# Substitutions in a minibinder against EACC1

The target is effector-associated constant component EACC1 from an unclassified Streptomyces, possibly a single domain of it.

Target sequence: MSSHTYAIRVGGDSGGEDLRRLAQWLRDDEYVGEAGALSFEAGPPVEGAMGAAFDLIQFCVDSGFQTANLILAVSLWRGTRSVPPEVTIERDGVRIEVRGADPDTVARLAARLENG

Starting binder: DRIAQFIAVIRLAVPQLDQQLEALKKLIDEDGDEEAKEFYKELKKLIKKLEKREEEIKNPKDPDSEDERHDLAKEFLKLYRKVQGYIKKKKKKQ

Modelled complex:
């Protein structure tokens, strides 16, 4: 019996705005959003701030989840941004960076996370 | 650049749609699956919409925007996931 936890970070994301946008994008994705639990890991409280400063998204799924579906969703979201941020995904000690938005890259990154 | 970003979205989407179109065509040809026919038409329509828009954004008076790319990518994902679930459901019955 196994489960997997993905840690997702957005590079250059002061205040966590892009991370919040990506989280909502993933929640709205019917495959990703229904496959598992998305949560934020908050950073230290900022004095006077109303919202939490989030460091990463944690995404927990059963072993039947296909990693390529997560990478596809992330890659599409990146492609919508005028300045696409780097997104880092980690699972089981393996770290990949989503920088491109082409099909061969999605497949290679999924294989690295699953085989690593 | 906006044209490069829009092209990236399309290039990521099209191979995924082609895989779904192939699977749907088998359901249509082998089983006469009417719902698969409707999804096939919807996917073809979306591909034409994306390709038409890709050509239009080359016109300086009709550029895309971040919001438009977001909405089109969301429209793609919604249909893609619906079709993905349908194909998986049909395989589960087999």
């Amino acid at each position: 019996m196994s489960s997997h936890t993905y840690a997702i970070r957005v590079g250059g994301d002061s205040g966590g705005e892009d991370l919040r946008r990506l989280a909502q994008w993933l929640r709205d994705d019917e495959y990703v959003g229904e496959a598992g639990a998305l949560s934020f890991e908050a950073g230290p409280p900022v004095e006077g701030a109303m919202g939490a400063a989030f460091d990463l998204i944690q995404f927990c799924v059963d072993s039947g989840f296909q990693t390529a579906n997560l990478i596809l969703a992330v890659s599409l979201w990146r492609g919508t941004r005028s300045v696409p941020p780097e997104v880092t995904i980690e699972r089981d000690g393996v770290r990949i960076e989503v920088r491109g938005a082409d099909p061969d890259t999605v497949a290679r990154l999924a294989a690295r996370l699953e085989n690593g | 650049d906006r044209i490069a970003q829009f092209i990236a979205v399309i290039r990521l989407a099209v191979p995924q749609l082609d895989q779904q179109l192939e699977a749907l065509k088998k359901l249509i040809d082998e089983d006469g699956d009417e719902e698969a026919k409707e999804f096939y038409k919807e996917l073809k329509k979306l591909i034409k919409k994306l390709e038409k828009r890709e050509e239009e954004i080359k016109n300086p008076k009709d550029p895309d925007s971040e919001d438009e790319r977001h909405d089109l990518a969301k429209e793609f994902l919604k249909l893609y996931r619906k079709v993905q679930g349908y194909i998986k459901k049909k395989k589960k019955k087999q």

All structures and binding outcomes here are computed, not measured.

## L12I, E66N, F76L and Q84M

Together, L12I, E66N, F76L and Q84M yield a binder predicted to grip the target far less firmly than the starting design, the initial running best. Originally, binder L12 nestles among target L72, S75, L76 and A101 to P103, and F76 meets target L76. Binder E66 forms a salt bridge with target R81 and hydrogen bonds with S82, while Q84 hydrogen bonds to target N69. The variant cannot be placed reliably, so its contacts offer no explanation.

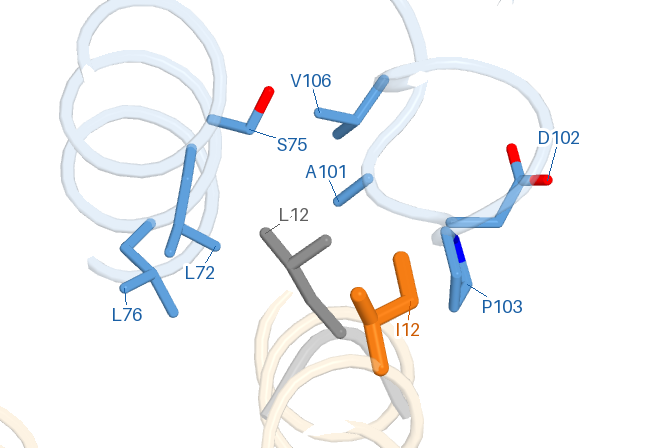
L12I, overlaid on the earlier pose near target L72, L76 and P103, with the old side chain gray, the new one orange and target residues blue. Each close-up shows one of several predicted models, with close polar atoms joined by dashes; some don't hold up in repeat predictions, and the text doesn't count them.

## F6Y, P15A, H70E and R81F

Introduce F6Y, P15A, H70E and R81F, and the prediction is improved binding. In binder helix 3, E70 keeps the histidine's contact with target W25 and adds salt bridges to target R21 and R81. Binder F81 gives up the arginine's salt bridge to target D29 and hydrogen bonds to N69, but still lies against both and Y31. In helix 1, Y6 newly grazes target G79 and T80, and A15 loosens contact with P103. Charge pairing and aromatic packing plausibly help, though neither is isolated. All four substitutions carry forward.

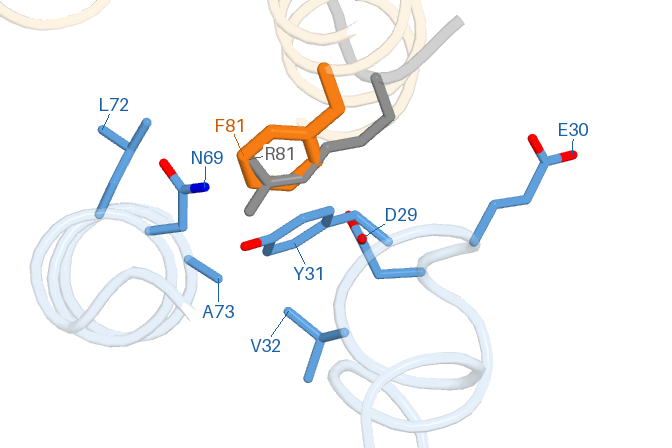
Binder R81F beside target D29, Y31 and N69.

## V9A, I10L, K26E and F76M

The binder with V9A, I10L, K26E and F76M roughly matches the running best in predicted binding. Binder positions 10 and 26 have no stable target contact before or after. A9 only brushes target L76 and G79, where valine sat snugly. M76 keeps target L76 but loses L72, which binder Q16 now contacts. These smaller or more flexible side chains seem tolerated, but the running best stands.

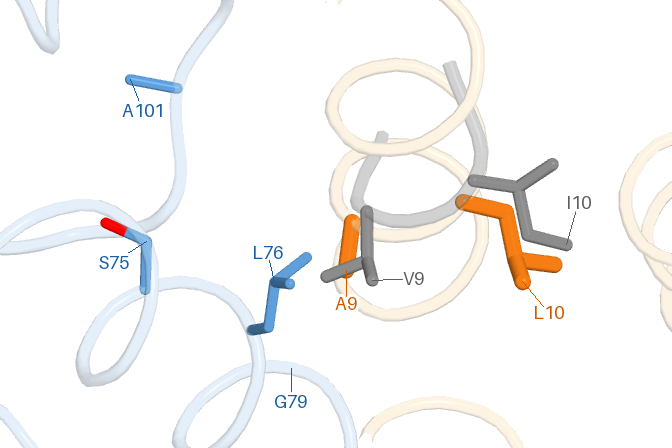
Binder V9A and I10L near target S75, L76 and G79.

## Q5A and K88M

Next come Q5A and K88M, which leave predicted binding about the same. Binder A5 loses the glutamine's hydrogen bond to target R78 and most of its contact with P84, while M88 settles against target Q66, which lysine only skimmed. The changes may be minor or may cancel out. Neither is kept.

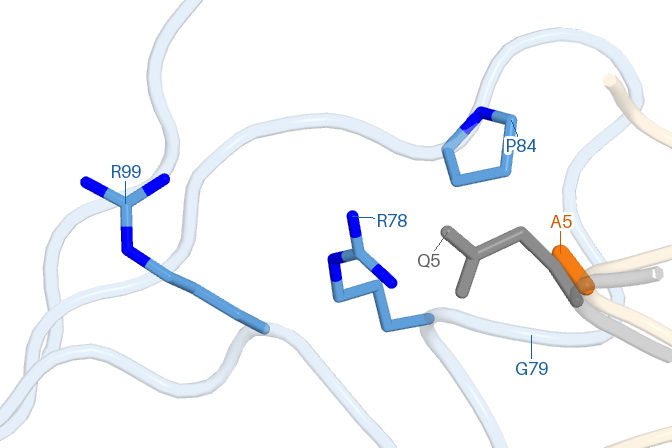
Binder Q5A near target R78, G79 and P84.

## L12Y, E66N, F76E and L77I

Combining L12Y, E66N, F76E and L77I yields a much weaker predicted grip, with no dependable binding position. In the running best, binder L77 lies among target W25, L72, A73 and L76, and F76 covers the same leucines. A carboxylate at 76 probably suits that oily surface poorly, and asparagine at 66 cannot form a salt bridge. Changes to both leucines further cloud the cause.

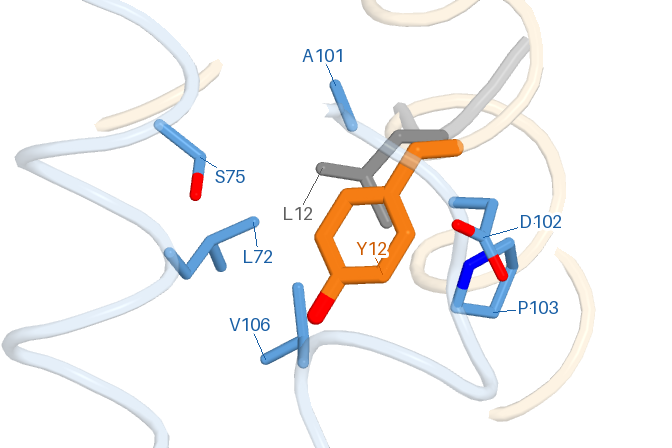
Binder L12Y, overlaid on the earlier pose near target L72, P103 and V106.

## A73Y and F81S

Introduce A73Y and F81S, and modelled binding declines sharply. Binder Y73 reaches beyond the alanine's partner, target W25, to L76 and T80. S81 hydrogen bonds to target D29 and still meets Y31, but loses N69, as does binder Q84. Despite its extra contacts, tyrosine may crowd a tight spot, while serine covers less surface than phenylalanine.

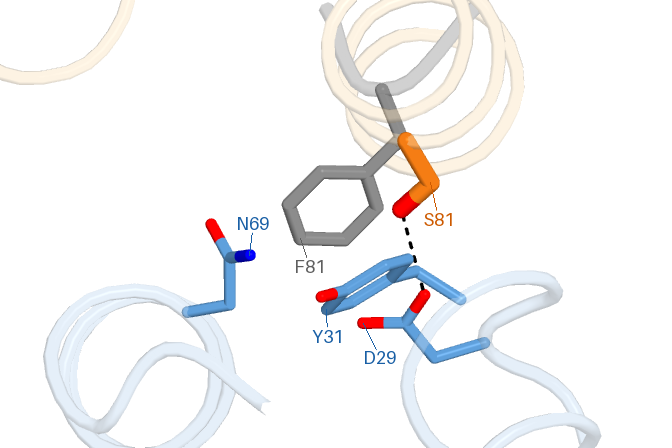
Binder F81S beside target D29, Y31 and N69.

## A73Q and F81Q

The binder with A73Q and F81Q is predicted to fall far short of the running best, and its placement is uncertain. Again, a larger side chain replaces the methyl facing target W25, and a polar one replaces the ring against target Y31. Either could be responsible.

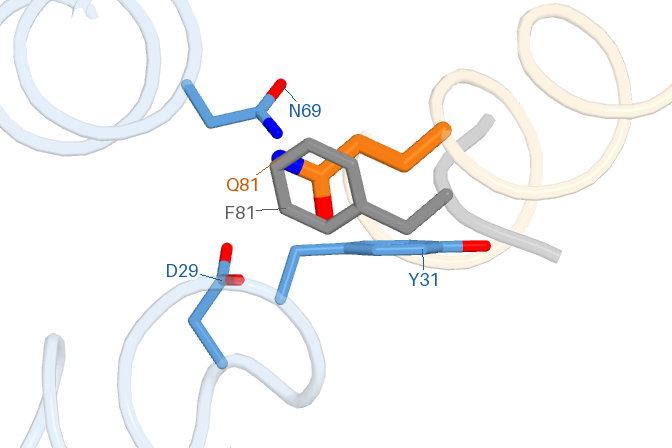
Binder F81Q near target D29, Y31 and N69.

## V9A, L12Y, E66Q and K78F

Consider V9A, L12Y, E66Q and K78F, which hurt predicted binding. Binder A9 leaves the target, while Y12 keeps the leucine's partners and adds target L76 and D102. F78 makes a new contact with target E30. Binder Q66 still touches target R81 but loses the salt bridge and the hydrogen bonds to S82, and binder E70 loses its bridge to target R21. The lost polar interactions may outweigh the added packing.

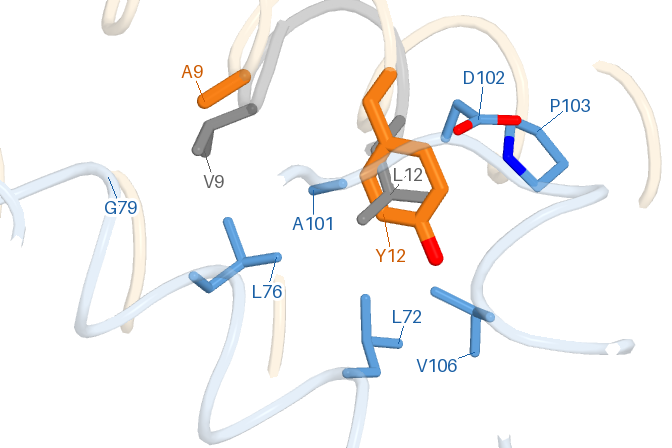
Binder L12Y and V9A near target L72, L76, G79 and P103.

## Q5Y, Y6L, E70D and L77S

Q5Y, Y6L, E70D and L77S yield a binder expected to hold the target far less firmly, with no trustworthy pose. Binder Q5 and Y6 previously sat by target R78 to T80. Aspartate at 70 keeps the charge but may reach the target arginines less easily, and serine at 77 removes much of the nonpolar bulk against target W25 and L76.

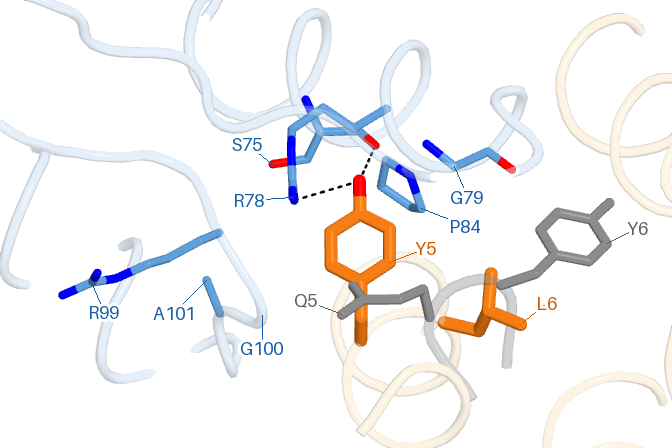
Binder Q5Y and Y6L near target R78, G79 and P84.

## V9A and Q16L

Introduce V9A and Q16L, and computed binding improves. Binder A9 again eases away from target L76 and G79. L16 rests firmly against target L72 and P103, which glutamine hardly reached, extending the nonpolar patch beside binder L12. Since V9A also appeared in a neutral variant, leucine is the likelier contributor, although it is not tested alone. Both join the running best.

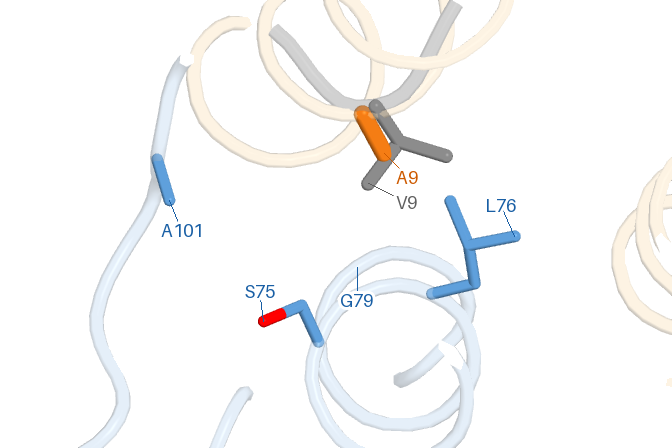
Binder V9A near target S75, L76 and G79.

## A9R and R69M

The binder with A9R and R69M badly underperforms the running best in the prediction and finds no reliable position. Binder R69 hydrogen bonds to the backbone of target T80 and to S82, which a methionine side chain cannot reproduce. Arginine at 9 may also be too large and charged for the space by target L76 and G79.

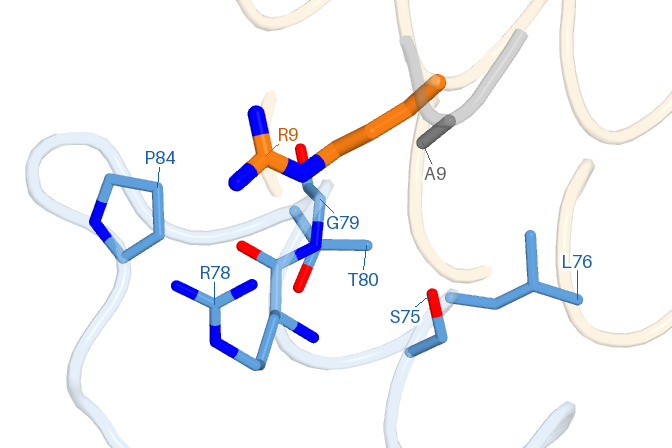
Binder A9R near target L76, R78 and G79.

## A73Y and L77T

Now take A73Y and L77T, which greatly weaken predicted binding and leave the pose unresolved. Binder positions 73 and 77 lie one helical turn apart, both facing target W25. Enlarging one while making the other shorter and more polar probably spoils their fit around its ring.

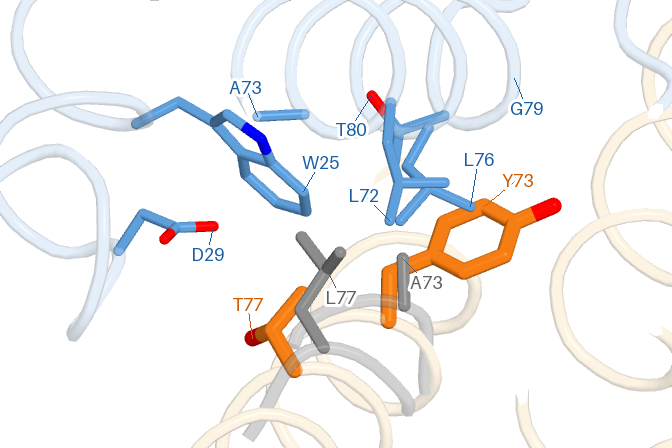
Binder A73Y and L77T near target W25, L72 and L76.

## E70S and A73S

E70S and A73S yield a far weaker predicted grip, in a different pose. Both binder positions abandon target W25, and the salt bridge from 70 to target R81 disappears. S70 instead meets target E114, while S73 touches L113 and E114 and hydrogen bonds to the A110 backbone. The move suggests that the original residues help hold the binder at its site.

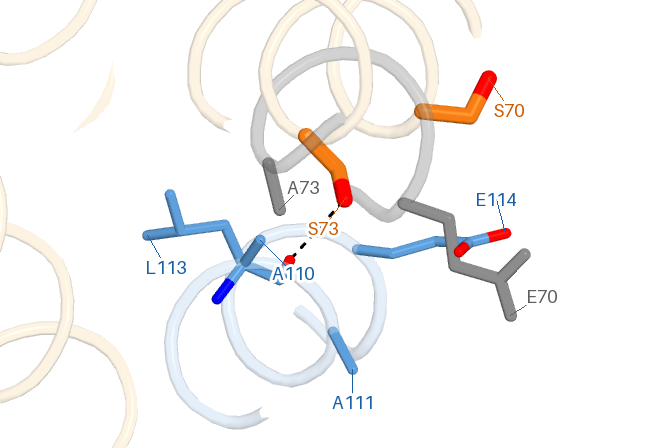
Binder A73S and E70S near target A110, L113 and E114, with the old binder overlaid on the new pose.

## E70K and Y80V

Introduce E70K and Y80V, and predicted binding drops steeply. Binder K70 still touches target W25 and adds T80, but brings a positive charge close to target R81, its former salt-bridge partner. Binder E66 loses its hydrogen bonds to target S82, and V80 scarcely reaches target L72, which tyrosine covered. Repulsion and lost packing may both contribute.

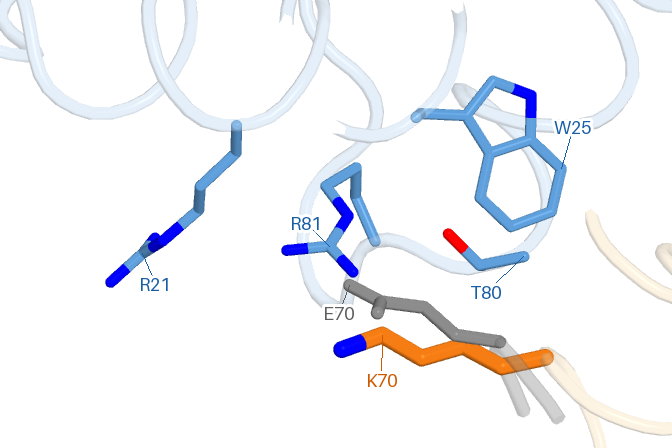
Binder E70K among target R21, W25, T80 and R81.

## L16A, K74F, L77M and K78Q

The binder with L16A, K74F, L77M and K78Q is predicted to trail the running best. Binder A16 keeps target L72 but loses P103. F74 lies against target W25, D28 and D29, without the lysine's salt bridge to D28. M77 retains target W25 but trades L72, A73 and L76 for L26 and D29, while position 78 remains marginal. The new contacts apparently fail to offset those lost.

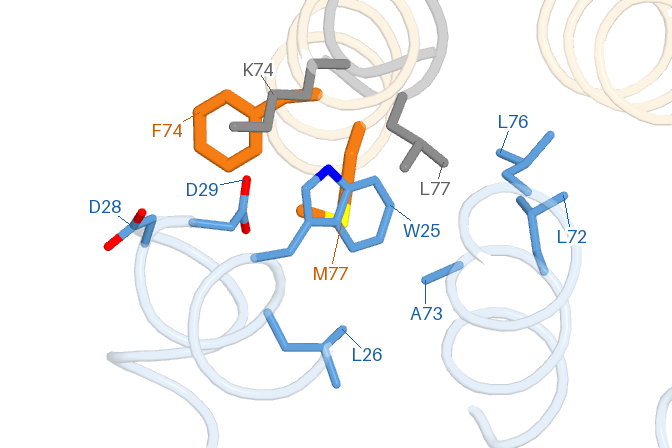
Binder L77M and K74F near target W25, D28, D29 and L76.

## Y6F, L12F, K74H and K78E

Consider Y6F, L12F, K74H and K78E, which lower predicted binding. Binder F6 gains contact with target T80, and F12 keeps the leucine's partners, although A15 loses target P103. H74 exchanges the salt bridge to target D28 for hydrogen bonds to W25 and D29, and E78 sits at the edge of target D28 and D29. Less positive charge beside this acidic patch is one possible cause.

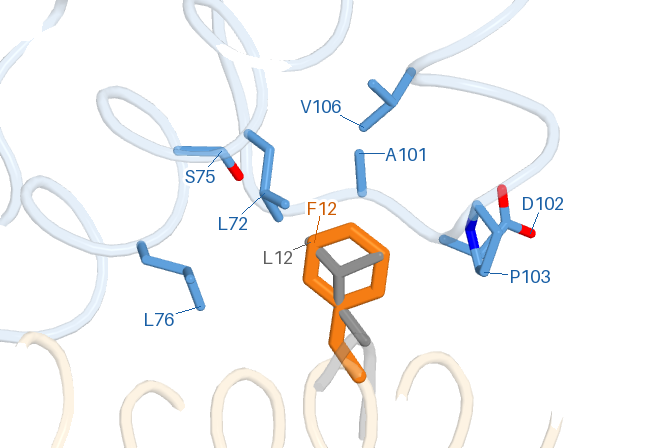
Binder L12F among target L72, A101, P103 and V106.

## What the target wants from a binder

The best design carries F6Y, V9A, P15A, Q16L, H70E and R81F. It is predicted to bind far better than the start, with a confidently modelled interface.

Final binder: DRIAQYIAAIRLAVALLDQQLEALKKLIDEDGDEEAKEFYKELKKLIKKLEKREEEIKNPKDPDSEDEREDLAKEFLKLYFKVQGYIKKKKKKQ

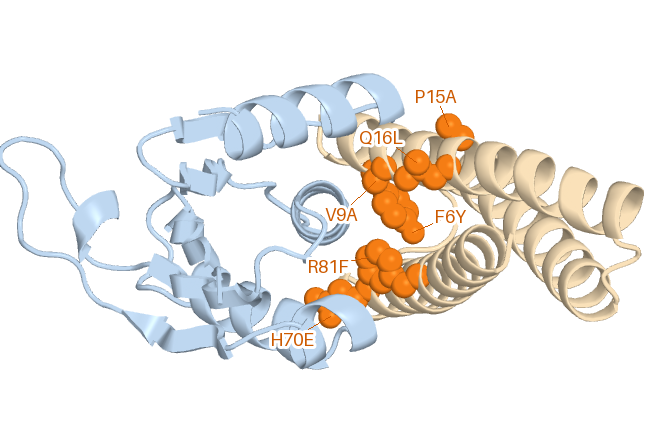
The final complex, with the target pale blue, the binder pale orange and side chains that differ from the start as orange spheres.

The predictions favor a nonpolar center, though substitutions always come in groups, so individual preferences are inferred. Binder leucines at 12 and 16 cover target L72 and P103. A small A73 and a leucine at 77 fit against target W25, while F76 and Y80 meet target L72 and F81 lies against target Y31.

Around this center, the predictions favor matched charges and hydrogen bonds: binder E66 and E70 facing target R21 and R81, binder K74 facing target D28, and binder R69 reaching target T80 and S82. Alanine at 5 or 9 and methionine at 76 appear tolerated.

They disfavor variants that replace binder L12, A73 or L77, remove the acid at 66, shorten or reverse the one at 70, drop the positive charge at 69 or 74, or put serine or glutamine at 81. Bulkier side chains can add contacts here without improving predicted binding.